The target is the archaeal large ribosomal subunit protein uL5.

Target sequence: MESNQNPMRRIEVDKVVINMGVGESGEKLAKAEKLLAEPAIAGQKPIKIAAKRTIQPFGIKRGEAIACKVTLRGARAHDFLTRVFKIQNKLYMSQFDTSGNFSFGIAEHTDFGIRYDPNVGIFGMDVSVSLKRPGYRIKERRIQRKKVPARHRLTRDECIAFLEKEYGVEVVAE

Starting minibinder: DDREEELYDLIFMMRFFLRMMRNMLRQMKYSDGGNRKYYYKKYRKYRKFFRKAMRYFLKVLLQ

The predicted pose of the binder on its target:
Amino acid sequence: MESNQNPMRRIEVDKVVINMGVGESGEKLAKAEKLLAEPAIAGQKPIKIAAKRTIQPFGIKRGEAIACKVTLRGARAHDFLTRVFKIQNKLYMSQFDTSGNFSFGIAEHTDFGIRYDPNVGIFGMDVSVSLKRPGYRIKERRIQRKKVPARHRLTRDECIAFLEKEYGVEVVAE
Amino acid sequence: DDREEELYDLIFMMRFFLRMMRNMLRQMKYSDGGNRKYYYKKYRKYRKFFRKAMRYFLKVLLQ
Repeated sequence: MESNQNPMRRIEVDKVVINMGVGESGEKLAKAEKLLAEPAIAGQKPIKIAAKRTIQPFGIKRGEAIACKVTLRGARAHDFLTRVFKIQNKLYMSQFDTSGNFSFGIAEHTDFGIRYDPNVGIFGMDVSVSLKRPGYRIKERRIQRKKVPARHRLTRDECIAFLEKEYGVEVVAE
Repeated sequence: DDREEELYDLIFMMRFFLRMMRNMLRQMKYSDGGNRKYYYKKYRKYRKFFRKAMRYFLKVLLQ
């Protein structure tokens, strides 16, 4: 039914950013890094975020890692979202910003099916999702300079409709 | 004097801890029994980290 939909207005996932091990250092952060790399979660080697300044209450020196992060794009982002929305099939309106981007926390990495290991413990993670329209870069300006492509920001309602259609997630008004 | 950049790490950490706290509260709201107590314990952990980061953030900000 939507076969002739304008491709410049189609929504897709721009990126998924996953942060883990925030405020941890040393061996514990290394364990978080290994977990985040697991195929069940990211399937991609994370990078470490280095402290720009010593953070005394956490015992972190300038230049030491304070977290690990992975940014997923394309198929990897889609595959991750498919898995995570089977675990957490509801989102809440309060989790979206005005541009339709959203974020949520996962309490336990074991929700992805990773066997609990007492030596590793339990890590939570923060997932931030950015959406975009793919057509804004595919089609260079081929028209007169006064014609401006709509630089609409995605609306929250558009993003919710996309997520419900693409991933079957339920967005609750509360 | 570039305090804003020096505070960047703390803002990043506080945002993470705050988001996790909100998630734990939400999970408590829809849980009962042992699951509710579990999420409360997690919430307190992140709250402790958030308060620690916030105290230090304010200390740096007000120098």

All structures and binding effects described here are computed predictions, not measurements.

## Round 1: R22K/A53Y

Given R22K/A53Y, the variant is expected to bind less well than the starting design, our first template. Binder position 22 makes no steady contact either way. On helix 2, Y53 meets target F58 as alanine did, but binder M13 loses that ring, suggesting crowding.

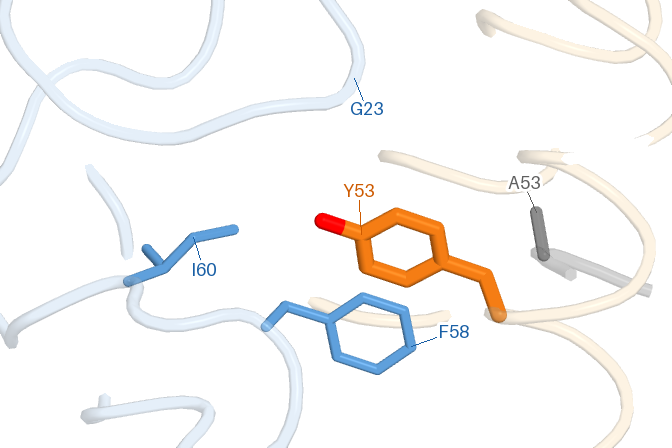
A53Y near target G23, F58 and I60, with old side chains gray, new ones orange and target residues blue. Each close-up shows one of several predicted models, with close polar atoms joined by dashes; the discussion ignores those that don't recur across predictions.

## Round 2: D2E/E6L/M24Y

D2E/E6L/M24Y, all on helix 1, improves predicted binding and becomes the template. The longer E2 reaches target R53 and forms a salt bridge, while L6 gives up its predecessor's bridge but still rests against that arginine. Y24 retains methionine's contact with target A107 and adds a backbone hydrogen bond. Any of these could contribute.

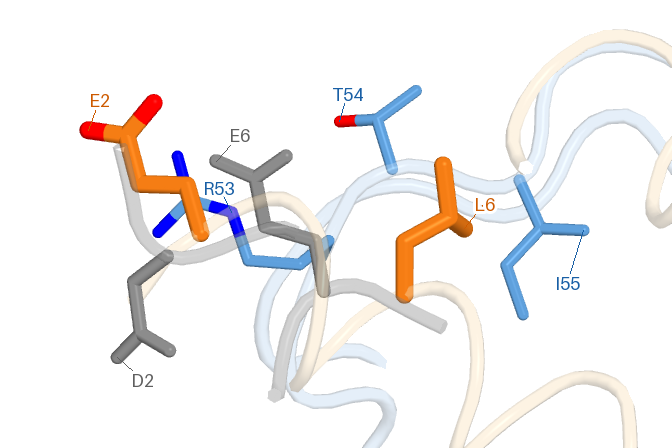
D2E and E6L beside target R53, T54 and I55.

## Round 3: D9E/M20Q

For D9E/M20Q, predicted affinity is far lower. On helix 1, E9 keeps the hydrogen bonds to the backbone of target K52 and R53 but loses I55. Polar Q20 trades packing on target G124 for a hydrogen bond to the I122 backbone. The binder shifts and its F12 leaves target I49, I66 and A67, a plausible cost.

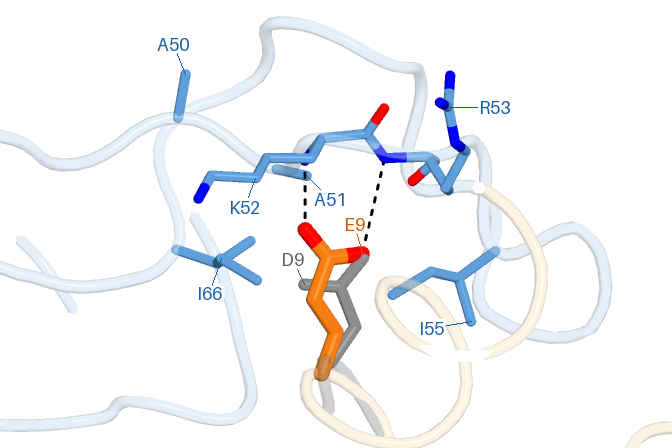
D9E near target A51, K52, R53 and I55, with the old binder overlaid on the new pose.

## Round 4: E2L/L6Y/R15L

The E2L/L6Y/R15L variant is modelled to bind much worse. L2 and Y6 still touch target R53, but leucine cannot form E2's salt bridge, and binder D9 loses target I55. Position 15 has no steady contact before or after. These modest changes do not readily explain so large a drop.

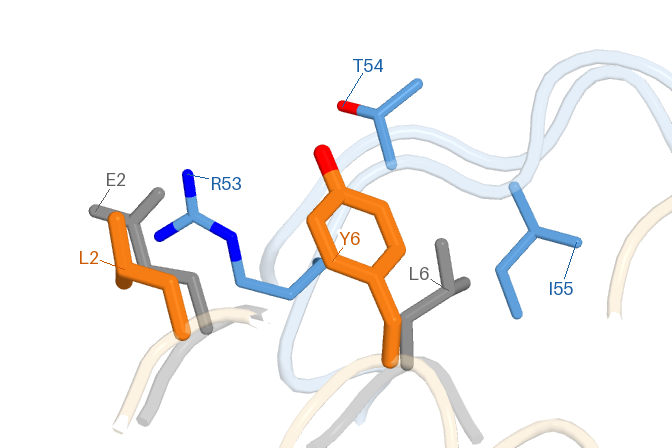
E2L and L6Y beside target R53, T54 and I55.

## Round 5: L10I/F16Y/Y24W

With L10I/F16Y/Y24W, we expect far weaker binding, and no reliable pose emerges. In the template, L10 grazes target I55, F16 lies against N19, V22 and D126, and Y24 bonds to the A107 backbone. An added hydroxyl at 16 or a larger ring at 24 may fit poorly.

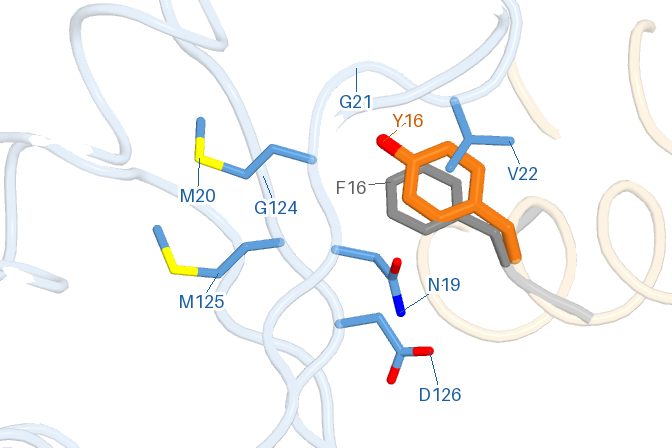
F16Y overlaid on the template's pose, near target N19, V22 and D126.

## Round 6: Q27M/Y39I

Q27M/Y39I leaves predicted binding about the same, so the template stays. M27, like glutamine, only brushes target A107, and now E108 too. On helix 2, I39 loses tyrosine's faint touch on target E108. Both positions appear peripheral.

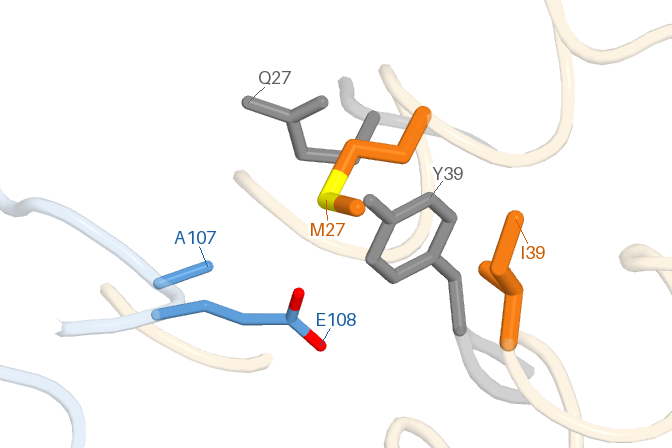
Q27M and Y39I near target A107 and E108.

## Round 7: R26F/Y39M/F49H

Computed affinity for R26F/Y39M/F49H is far below the template's. F26 extends arginine's contact with target Y92 to S94 and E174, M39 settles against A107, and the more polar H49 still meets F58. Yet binder D9 loses target A51 and I55, and F12 loses I66. Gains at the edge may come at the expense of these contacts.

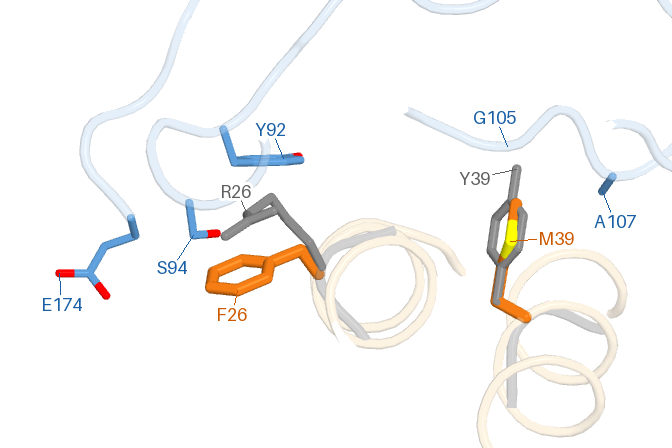
R26F and Y39M near target Y92, S94, A107 and E174, with the old binder overlaid on the new pose.

## Round 8: E2W/N23K/Y24F

The E2W/N23K/Y24F variant is predicted to bind far worse, with no dependable pose. Tryptophan cannot form E2's salt bridge to target R53, and phenylalanine lacks Y24's hydrogen-bonding hydroxyl. Binder N23 sits against target G105, where a long, charged lysine may lack room.

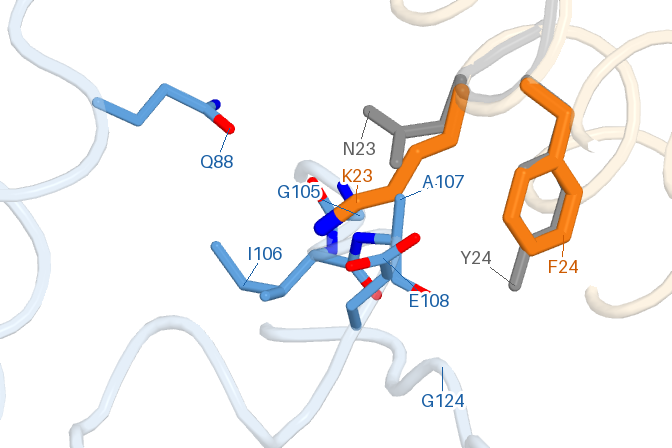
N23K and Y24F overlaid on the template's pose, near target G105, A107 and E108.

## Round 9: D9N/F16M

Given D9N/F16M, binding is expected to fall far short of the template's, and the pose is unresolved. Asparagine keeps D9's size but removes a charge suited to the backbone NH groups of target K52 and R53. Methionine replaces the flat ring against target V22 with a flexible chain. Either could be responsible.

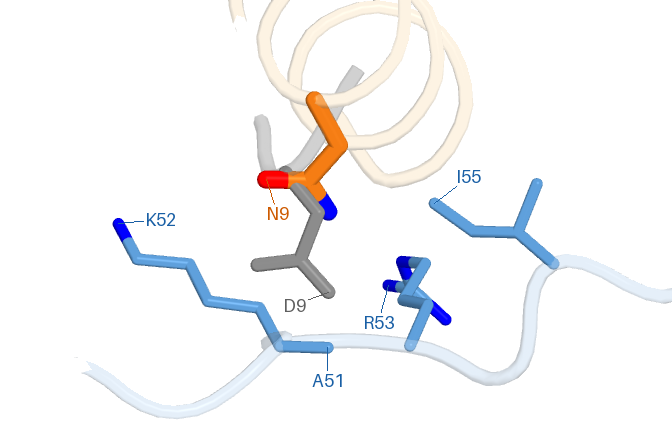
D9N beside target A51, K52, R53 and I55.

## Round 10: F12T/R19H

F12T/R19H impairs predicted binding. Midway along helix 1, the small T12 loses F12's packing with target V22, I49, I66 and A67. H19 hydrogen-bonds to target D126 but lacks arginine's salt bridge. Both hydrophobic burial and charge pairing probably suffer.

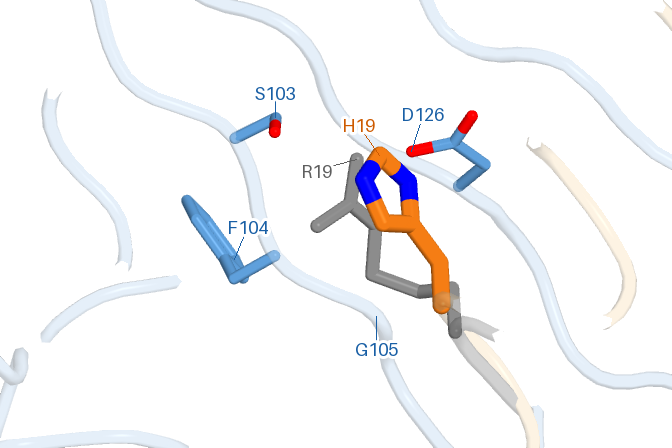
R19H near target S103, F104, G105 and D126.

## Round 11: D9Y/F12R/Y46F

For D9Y/F12R/Y46F, predicted affinity is much lower, and the binder cannot be placed with confidence. Tyrosine puts a bulky ring where D9 meets the target backbone, and arginine brings charge to the hydrophobic patch under F12. Both seem likelier causes than the change at Y46, which had no steady contact.

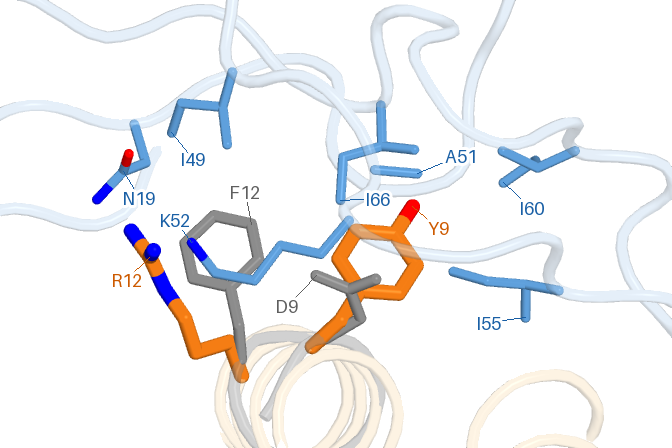
D9Y and F12R overlaid on the template's pose, near target I49, K52, I55 and I66.

## Round 12: L6H/D9V/N23D

The L6H/D9V/N23D variant is modelled as a far weaker binder, without a trustworthy pose. Valine's side chain cannot hydrogen-bond to the backbone of target K52 and R53. Histidine alters L6's packing against R53, and D23 brings charge beside target G105. Their separate effects are unknown.

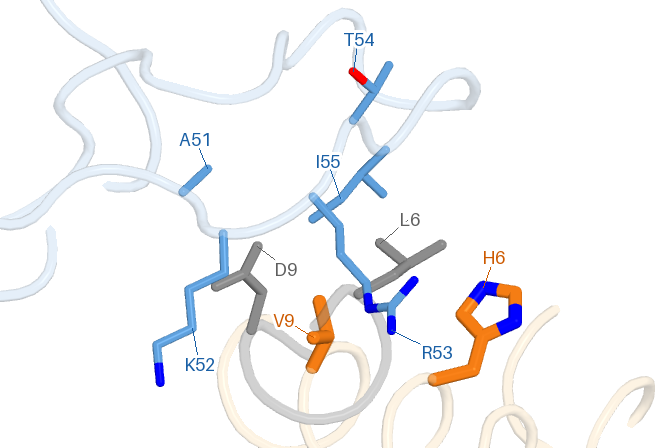
L6H and D9V near target A51, K52, R53 and I55.

## Round 13: E5I/D9N

With E5I/D9N, we expect much weaker binding, again with no settled pose. Binder E5 lies against target K52 and forms a salt bridge with R53, so the pair strips two negative charges from beside this basic loop. D9N has now fared badly with different partners, which implicates it without isolating it.

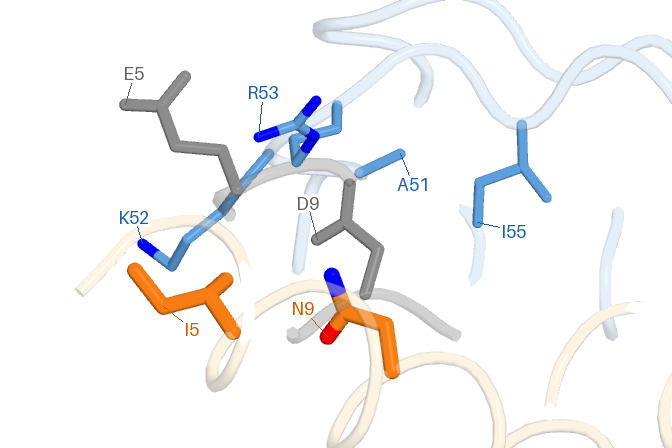
E5I and D9N beside target A51, K52, R53 and I55.

## Round 14: N23A/K42R

N23A/K42R improves predicted binding and is carried forward as the template. Small, helix-favoring A23 keeps asparagine's contact with target G105 and adds A107. On helix 2, K42 only grazed target I122, whereas R42 rests on it and hydrogen-bonds to its backbone. Binder M20 also gains target G105, and R19 bonds to S103, suggesting a closer fit, although F49 loses target F58.

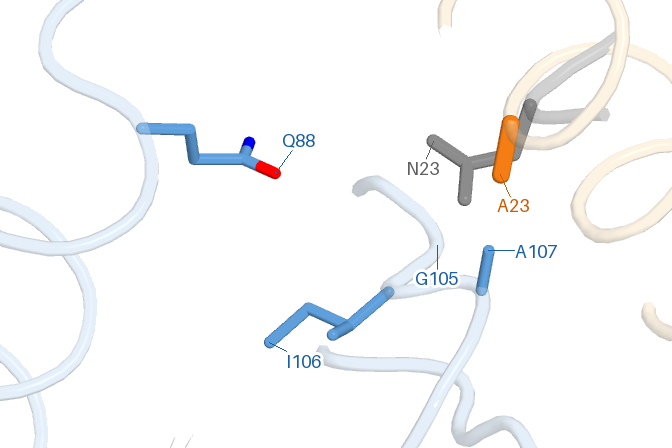
N23A near target Q88, G105, I106 and A107.

## Round 15: E2Q/Y30M

Computed affinity for E2Q/Y30M is similar to the template's, and neither substitution is kept. Q2 replaces the salt bridge to target R53 with a hydrogen bond, while M30 loses a marginal contact with target Y92. A neutral polar partner apparently suffices at position 2.

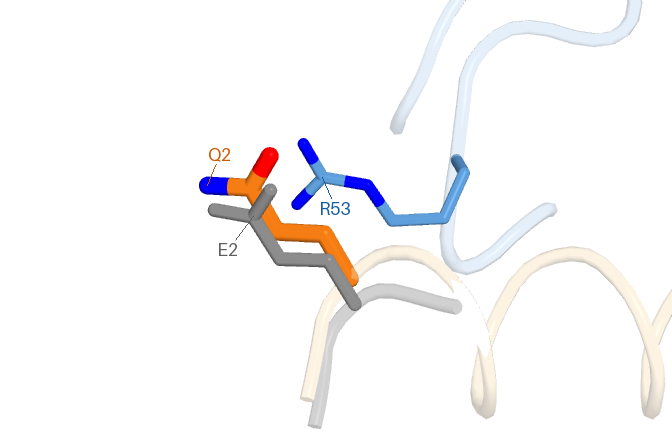
E2Q beside target R53.

## Round 16: M20W/Y39F

The M20W/Y39F variant is predicted to bind far worse. M20 nestles against target G105, G124 and M125, whereas W20 contacts S103 and D126 instead, and binder F16 loses M125. Position 39 remains marginal. Tryptophan is probably too large for methionine's niche.

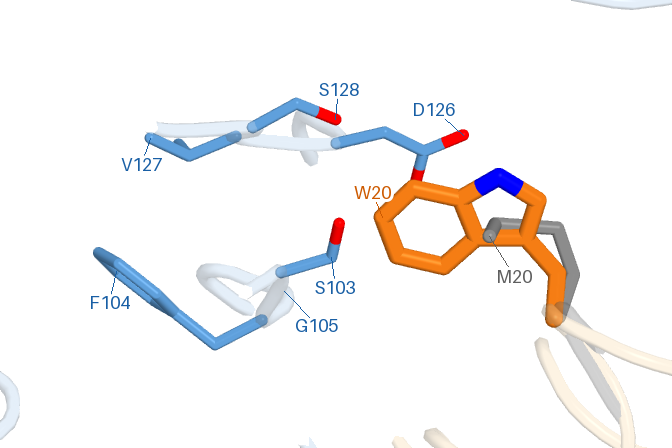
M20W near target S103, G105 and D126, with the old binder overlaid on the new pose.

## Round 17: F16H/M20Q/Y38L

Given F16H/M20Q/Y38L, binding is expected to be far weaker. H16 keeps target V22 but leaves M125 and D126 for F123 and a hydrogen bond to E24. Q20 again bonds to the target I122 backbone, and L38 loses tyrosine's hydrogen bond to target E108. The pose shifts, suggesting that new polar contacts cannot replace the central hydrophobic packing.

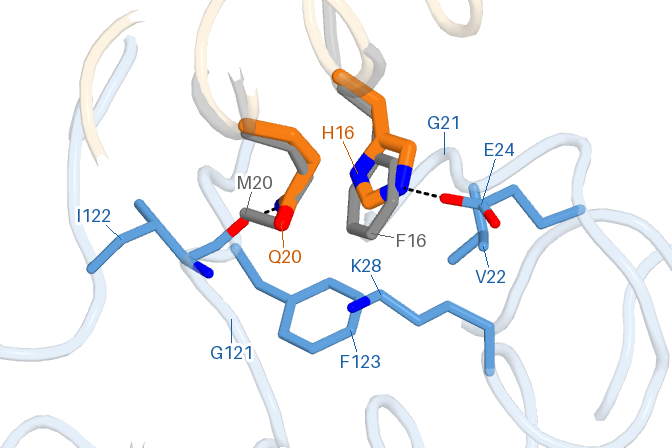
F16H and M20Q near target V22, E24, I122 and F123, with the old binder overlaid on the new pose.

## What the predictions favor

The best design is the round 14 template, carrying D2E/E6L/N23A/M24Y/K42R. It has a confidently modelled interface and is predicted to bind far better than the start.

Final sequence: DEREELLYDLIFMMRFFLRMMRAYLRQMKYSDGGNRKYYYKRYRKYRKFFRKAMRYFLKVLLQ

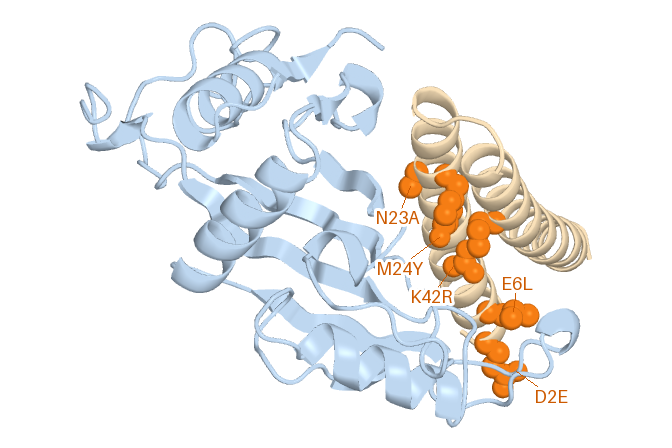
The final complex, with the target pale blue, the binder pale orange and side chains changed from the start as orange spheres.

Substitutions always came in groups, so preferences at single positions are inferences. At the target's K52–R53 loop, the predictions favor a short, acidic D9 bonding to the backbone, supported by E5, L6 and glutamate or glutamine at 2. In the center, they favor hydrophobic side chains: F12 on target V22, I49, I66 and A67, F16 on V22 and M125, and a flexible M20 against G105 and G124. Binder R19 supplies a positive partner for target D126.

Farther along, the favored design has a small A23 against target G105, Y24 and Y38 hydrogen-bonding around A107 and E108, and R42 reaching the I122 backbone. Positions 27, 30 and 39 appear more tolerant. The predictions argue against replacing D9, putting polar residues at 12, 16 or 20, and adding bulk at 20 or 53 or charge at 23.